Engineer: A methionine lies along one helix of this site, with several aspartates in the surrounding surface. The protein is a phosphohistidine phosphatase from Hyphomicrobiales, and the binder is a 67-residue minibinder.

Target: MRRLYLIRHAKAEPGVGQDDYERALTSRGRADACRIVSALVASEPAPAVLIHSGALRTKQTAEIFAAHWPRRVELQEEIGLYDATKDMLFARACALSDSVDCVGLVGHNPGIGELAARLAGTGAHPELRRLAYKFPTCAVAVIDFDVAAWDDIDPGRGLLARFLTPAELEAETD

Starting design: SPKKDEKVARILKDVAEEDIKELRKTKDKGERAELVRQLRYILDFMKREGIGSKETIELLEEVLRAA

Folding the sequences together gives this model.
Amino acid sequence: MRRLYLIRHAKAEPGVGQDDYERALTSRGRADACRIVSALVASEPAPAVLIHSGALRTKQTAEIFAAHWPRRVELQEEIGLYDATKDMLFARACALSDSVDCVGLVGHNPGIGELAARLAGTGAHPELRRLAYKFPTCAVAVIDFDVAAWDDIDPGRGLLARFLTPAELEAETD
Amino acid sequence: SPKKDEKVARILKDVAEEDIKELRKTKDKGERAELVRQLRYILDFMKREGIGSKETIELLEEVLRAA
């Protein structure tokens, strides 16, 4: 089994001028990231690796996530994830090392959300509908593939094991 | 594996060809810079992983040199 975490960076400050790459997370964005990863840690295994685009907002999201899991999570920076299309992200997922069975990508919309929707073919219907509707900041799609190698993943062949958003977690708090 | 390399190379070649088409049409400097960054990443990835045809690598090198 292969598990892919598709993560959109948390809420970031608006850019000023040409500094999009350096936009940092807001206080709300950091709080959302902490809440999301705390929910993941409660029931889901740590990814061996989180790959982010190097944009500060993706790096900061990945750092918060890695700090919360009790097992080591390696962070990798790849500029190719910066504003990557779903096809570019799909190629990168297919190229993941087969020695690693659980990996996360921390990226940007629309590519990251479009890839999640493209890969997820089964799952709870409400989760699939929410995924198809919107992939907000700090959303996480957890997608499982019953395959031996990463290059055997294909559109529509993933099981959507979880779809977490900050709004959903807030709605569940009582 | 050779199967993984072939699949990944095929997908990346298709992405690169679409980026080159868009680069030839687009005059906006910001959009051009983004396309150039993506094409450079594809080239560097192909070289690092030892995938992609010689023809594809040479095309990318030529396009990036001219951009």
């Amino acid at each position: 089994m292969r598990r892919l975490y598709l993560i959109r960076h948390a809420k970031a400050e608006p850019g000023v001028g040409q500094d999009d790459y350096e936009r940092a997370l807001t206080s709300r964005g950091r709080a959302d990231a902490c809440r999301i990863v705390s929910a993941l840690v409660a029931s889901e295994p740590a990814p061996a690796v989180l790959i982010h685009s190097g944009a500060l907002r993706t790096k900061q999201t990945a750092e918060i996530f890695a700090a919360h899991w009790p097992r080591r999570v390696e962070l990798q920076e790849e500029i190719g994830l910066y504003d990557a299309t779903k096809d570019m992200l799909f190629a990168r997922a297919c190229a993941l090392s087969d020695s690693v069975d659980c990996v996360g990508l921390v990226g940007h919309n629309p590519g990251i959300g479009e890839l999640a929707a493209r890969l997820a073919g089964t799952g709870a219907h409400p989760e699939l509908r929410r995924l198809a509707y919107k992939f907000p900041t700090c959303a996480v799609a957890v997608i499982d593939f019953d395959v031996a190698a990463w290059d055997d993943i294909d559109p529509g062949r993933g099981l959507l094991a979880r779809f977490l958003t900050p709004a959903e977690l807030e709605a569940e708090t009582d | 594996s050779p199967k993984k390399d072939e699949k990944v190379a095929r997908i990346l070649k298709d992405v690169a060809e679409e980026d080159i088409k868009e680069l030839r049409k687009t005059k906006d400097k910001g959009e051009r810079a983004e396309l150039v960054r993506q094409l450079r990443y594809i080239l560097d990835f192909m070289k690092r992983e030892g995938i992609g045809s010689k023809e594809t690598i040479e095309l990318l090198e030529e396009v990036l040199r001219a951009a």

Analyst: That methionine is the target's M88, which both helix 1 and helix 2 of the binder reach. All structures and outcomes here come from computation, not measurement.

Engineer: Take K4F+F45E. The binder's K4, in helix 1, pairs with the target's D98, hydrogen-bonds to the L96 backbone and rests against D151. F45, in helix 2, touches the target's A95. What happens?

Analyst: Predicted binding is greatly reduced, and the model cannot place the variant reliably. Losing the lysine's charge and putting an acid beside an alanine could both hurt, but this variant cannot separate them.

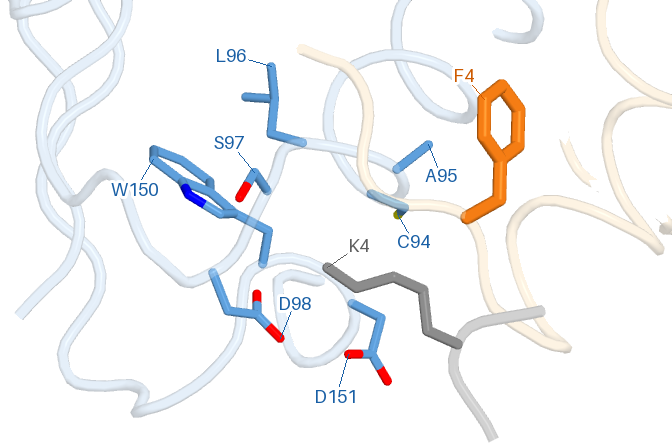
K4F, laid onto the earlier design's pose near target L96, D98 and D151, with the old side chain gray, the new one orange and target residues blue. In every panel, a dashed line is a polar contact in that particular model; a bond that most other predictions lack is treated as absent in the text.

Engineer: And K7H? The binder's K7 hydrogen-bonds to the backbone of target D151 and I153 and forms a salt bridge with D154.

Analyst: Predicted affinity is far lower, with no dependable pose. Histidine is shorter and mostly neutral, so it probably cannot bring a positive charge to those oxygens.

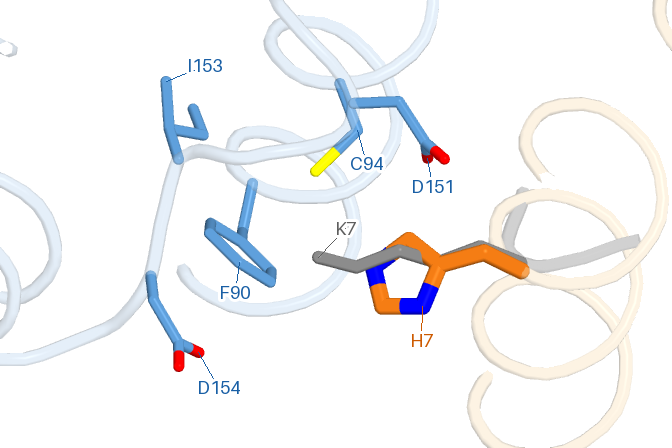
K7H beside target D151, I153 and D154.

Engineer: L12, in helix 1, lies against the target's M88 and A91. What about L12S?

Analyst: The variant is much less likely to bind, by the model, and its position is uncertain. A small, polar serine presumably leaves that hydrophobic patch uncovered.

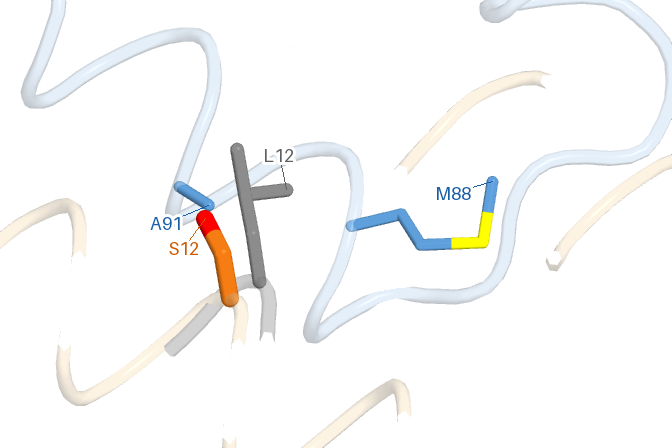
L12S with target M88 and A91.

Engineer: What does K4I do to the lysine that meets target L96, D98 and D151?

Analyst: Predicted binding falls sharply, and no convincing complex emerges. This edit stands alone, suggesting that a hydrophobic side chain cannot replace the lysine's salt bridge and hydrogen bond.

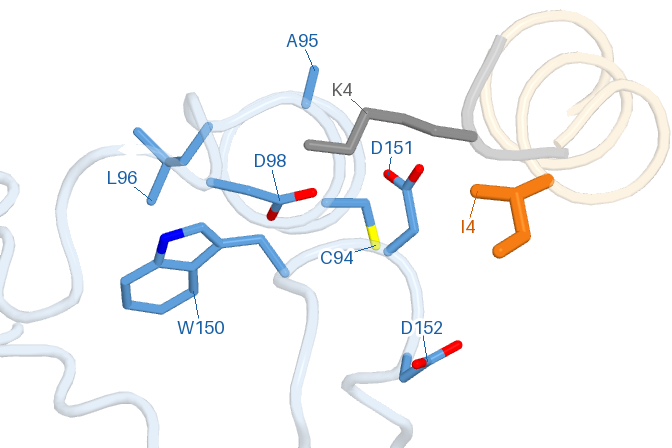
K4I near target L96, D98 and D151.

Engineer: I11V removes one carbon from a binder residue that sits against target F90 and A91. How does it fare?

Analyst: Predicted affinity is much lower, and the placement is unreliable. The fit may need isoleucine's full reach, and valine's weaker preference for helices could add to the cost.

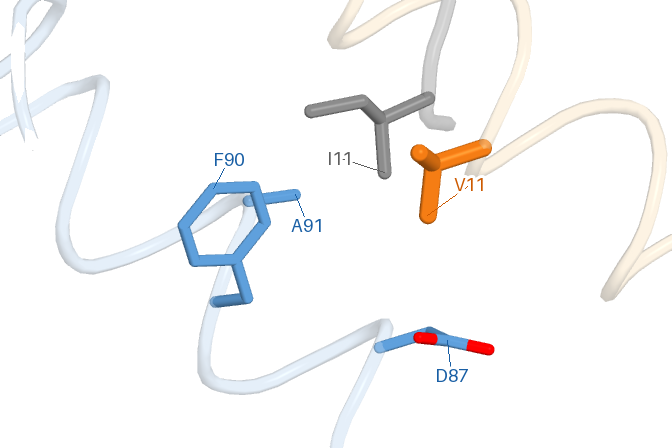
I11V facing target F90 and A91.

Engineer: Consider K3E+V8A. The binder's K3 forms salt bridges with target D151 and D152, while V8 nestles against C94 and A95.

Analyst: Predicted binding is reduced by a wide margin. E3 only grazes D151, and A8 has faint contact with A91, A95 and D151, although the binder's F45 gains contact with target R92. Charge reversal and lost packing are both plausible causes.

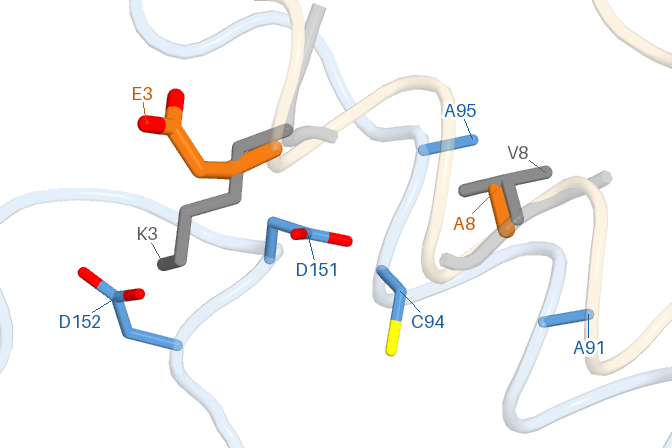
K3E+V8A near target C94, A95, D151 and D152.

Engineer: What if K3Q alone replaces that partner of D151 and D152?

Analyst: Predicted affinity is lower, though less drastically. Q3 scarcely reaches D151, and both salt bridges are gone. The two aspartates appear to favor a positive charge over a neutral polar group.

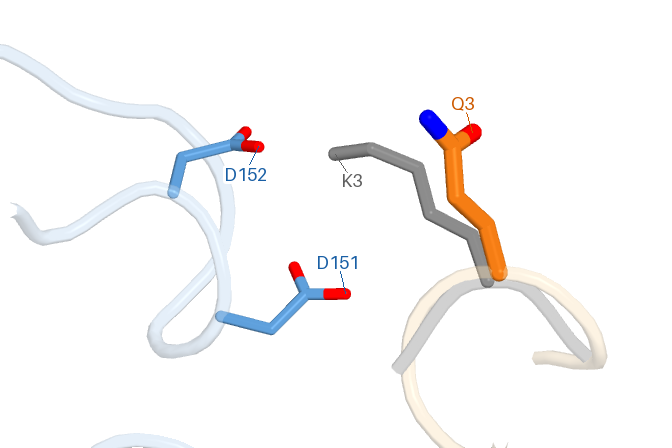
K3Q with target D151 and D152.

Engineer: In helix 2, Q38 leans on the target's M88. What comes of Q38W?

Analyst: By the model, it is far less likely to bind, and no pose is trustworthy. Tryptophan could suit a methionine chemically, but its rigid rings may be too bulky here.

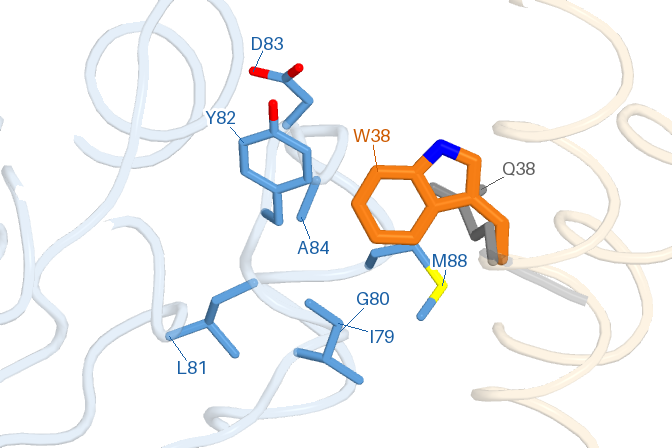
Q38W near target G80, D83 and M88.

Engineer: How about K7R, at the lysine that engages target D154 and the backbone of D151 and I153?

Analyst: Predicted binding is reduced. Yet R7 keeps those bonds and also lies against F90 and D151, while the binder's K4 gains contact with A95. The contacts do not explain the loss, though arginine's broader tip may fit less comfortably.

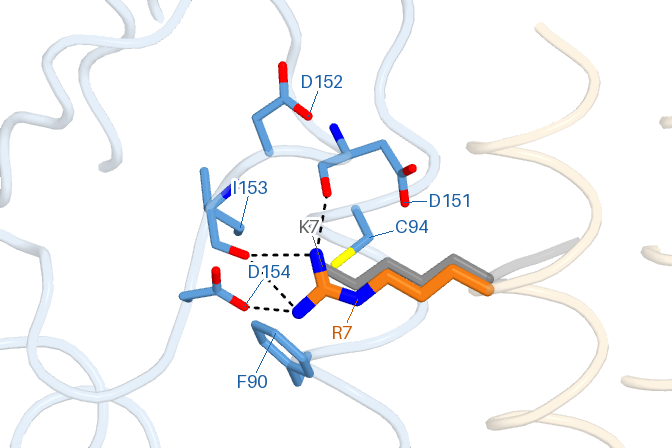
R7, introduced by K7R, among target F90, D151, I153 and D154.

Engineer: V15, further along helix 1, touches the target's D87. What does V15E do?

Analyst: Predicted affinity is higher, making this the best design so far. E15 hydrogen-bonds to target T85 and contacts T85 and M88, which may outweigh having a like charge near D87. Other contacts shift too: binder K7, I11 and E34 gain C94, D87 and D83 respectively, while L12 and I42 lose M88 and F45 loosens from A95.

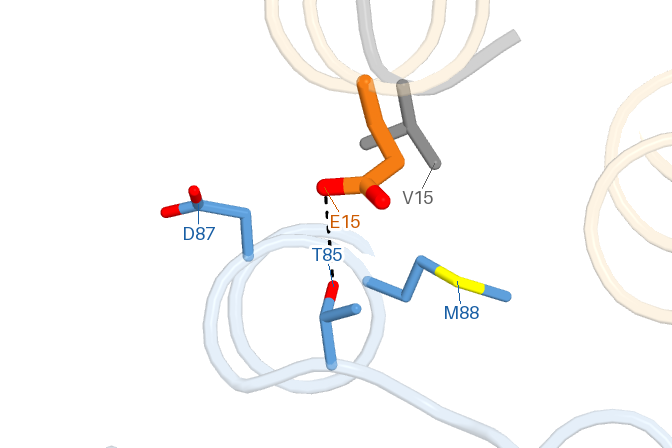
V15E beside target T85, D87 and M88.

Engineer: With E15 kept, take K7V. The lysine now rests on target F90 and C94 as well as bonding to D151, I153 and D154.

Analyst: Predicted binding is greatly reduced, without a credible pose. Valine has neither the reach nor the charge for those bonds. Together with histidine and arginine, it suggests that lysine's shape and charge both matter.

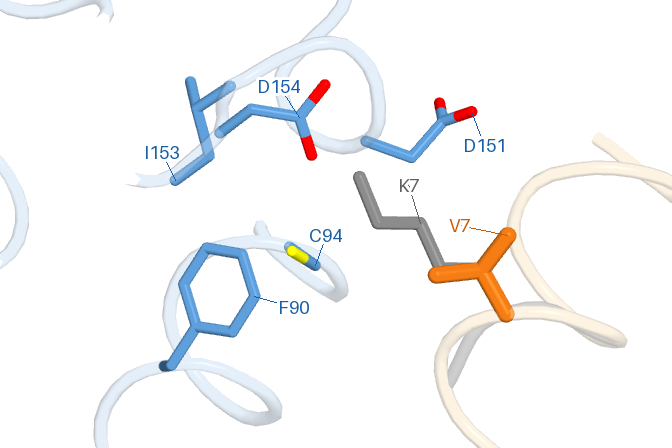
K7V, laid onto the earlier design's pose near target F90, C94 and D154.

Engineer: What about R40Q+F45Y, in helix 2? R40 has no lasting target contact, and F45 just brushes target R92 and A95.

Analyst: Predicted binding is improved, so both edits join E15 in the best design so far. Q40 makes no lasting contact, and Y45 only skims A95. The binder's K4, however, gains a hydrogen bond to the C94 backbone, contact with A95 and a salt bridge with D151. The binder may sit a little differently, but neither edit can be credited alone.

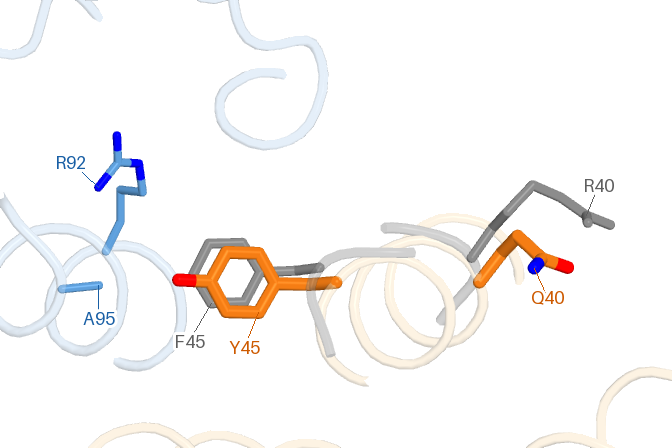
R40Q+F45Y, with target R92 and A95.

Engineer: T26 is in a binder loop and makes no regular contact with the target. Does T26S matter?

Analyst: Predicted binding is essentially unchanged, so T26 stays. S26 is just as detached, consistent with a conservative swap away from the interface.

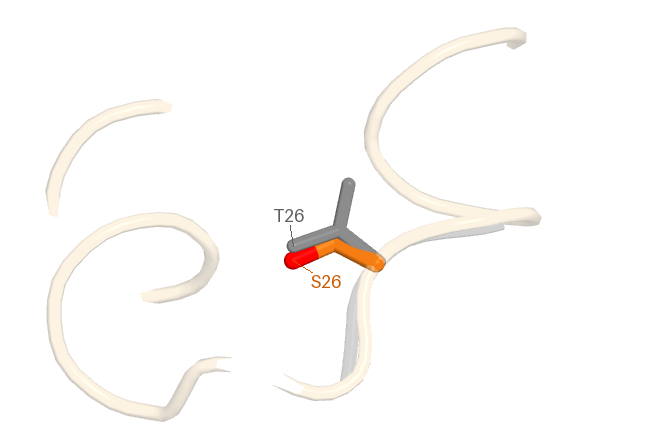
T26S, with no target residue close enough to draw.

Engineer: The binder's E49, in helix 2, also lacks a steady partner on the target. And E49K?

Analyst: That variant is much less likely to bind, by the model, which finds no reliable arrangement. Direct contacts offer no explanation. Reversing the charge might disturb the binder's own electrostatics.

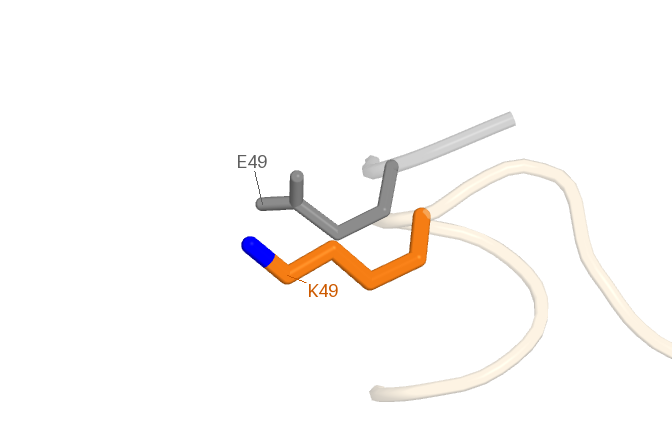
E49K, with no target residue near enough to be shown.

Engineer: D19, in helix 1, has no consistent target contact either. What follows from D19L?

Analyst: Predicted affinity is higher, and L19 is carried into the best design so far. It lightly touches target T85 and M88. The binder's I42 regains M88, and E15 trades contact with M88 for D87. Leucine may extend the hydrophobic cover, and removing an acid near an acidic surface may help too.

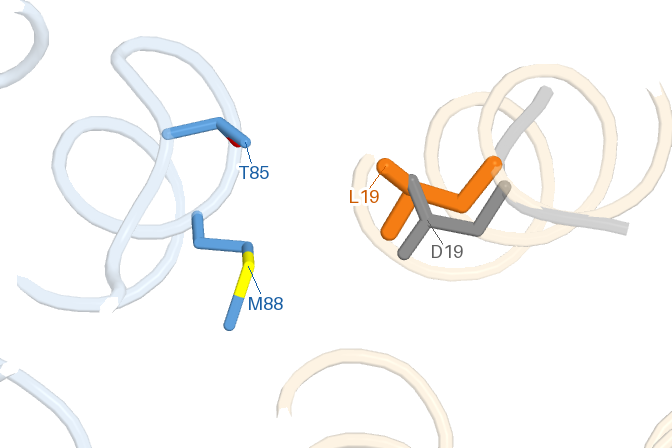
D19L near target T85 and M88.

Engineer: Take E15K+Y45F. E15 hydrogen-bonds to target T85 and lies against the like-charged D87, while Y45 hardly touches A95.

Analyst: Predicted binding is reduced. K15 forms a salt bridge with D87 and contacts M88, and F45 settles against R92 and A95. But the T85 hydrogen bond disappears, binder K3 loses its salt bridge with D151, and K4 loses its C94 and A95 contacts. Like charges also meet, binder E18 with target D87 and binder R48 with target R92. These costs probably outweigh the new salt bridge, though neither edit can be singled out.

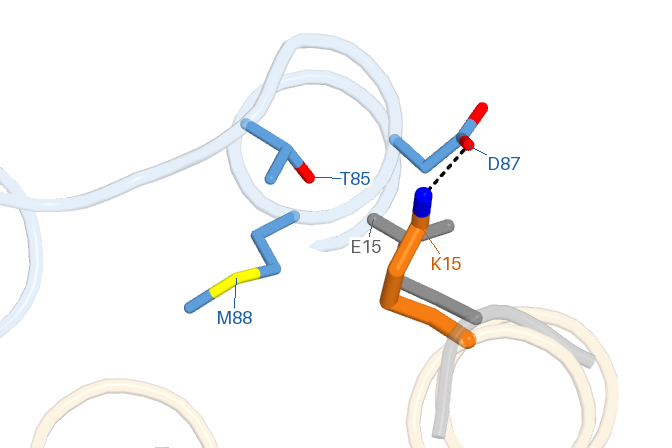
E15K with target T85, D87 and M88.

Engineer: Which design comes out best overall?

Analyst: The one carrying V15E+D19L+R40Q+F45Y. Its predicted affinity is far higher than the starting design's, and its interface is modelled with confidence.

Final design: SPKKDEKVARILKDEAEELIKELRKTKDKGERAELVRQLQYILDYMKREGIGSKETIELLEEVLRAA

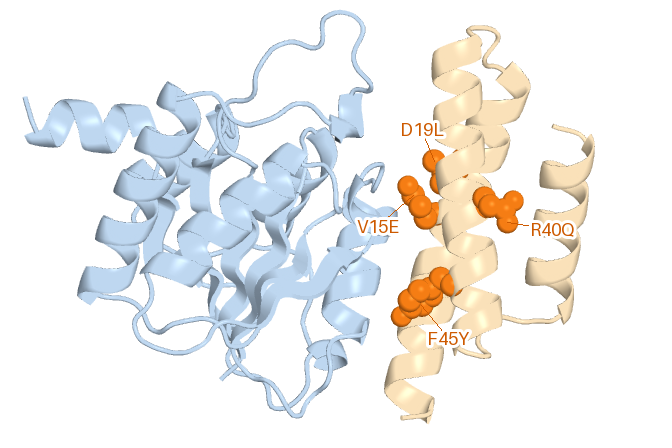
The whole final complex, with the target pale blue, the binder pale orange and the side chains that differ from the start as orange spheres.

Engineer: So what does this target want from a binder?

Analyst: The predictions favor lysines at binder positions 3, 4 and 7, facing the target's D98, D151, D152, D154 and nearby backbone oxygens. Next to them, hydrophobic V8, I11 and L12 cover the target's F90, A91, C94 and A95. Further along, they favor a glutamate at 15 that can hydrogen-bond to T85, and leucine at 19.

On helix 2, the binder's Q38, Y41 and I42 gather around target M88, while R37 and Q38 bond to D83, although of these only position 38 is tested. Q40 and Y45 are favored as a pair.

The predictions argue against replacing the three lysines, even with arginine at 7, against shrinking I11 or L12, and against tryptophan at 38 or lysine at 49.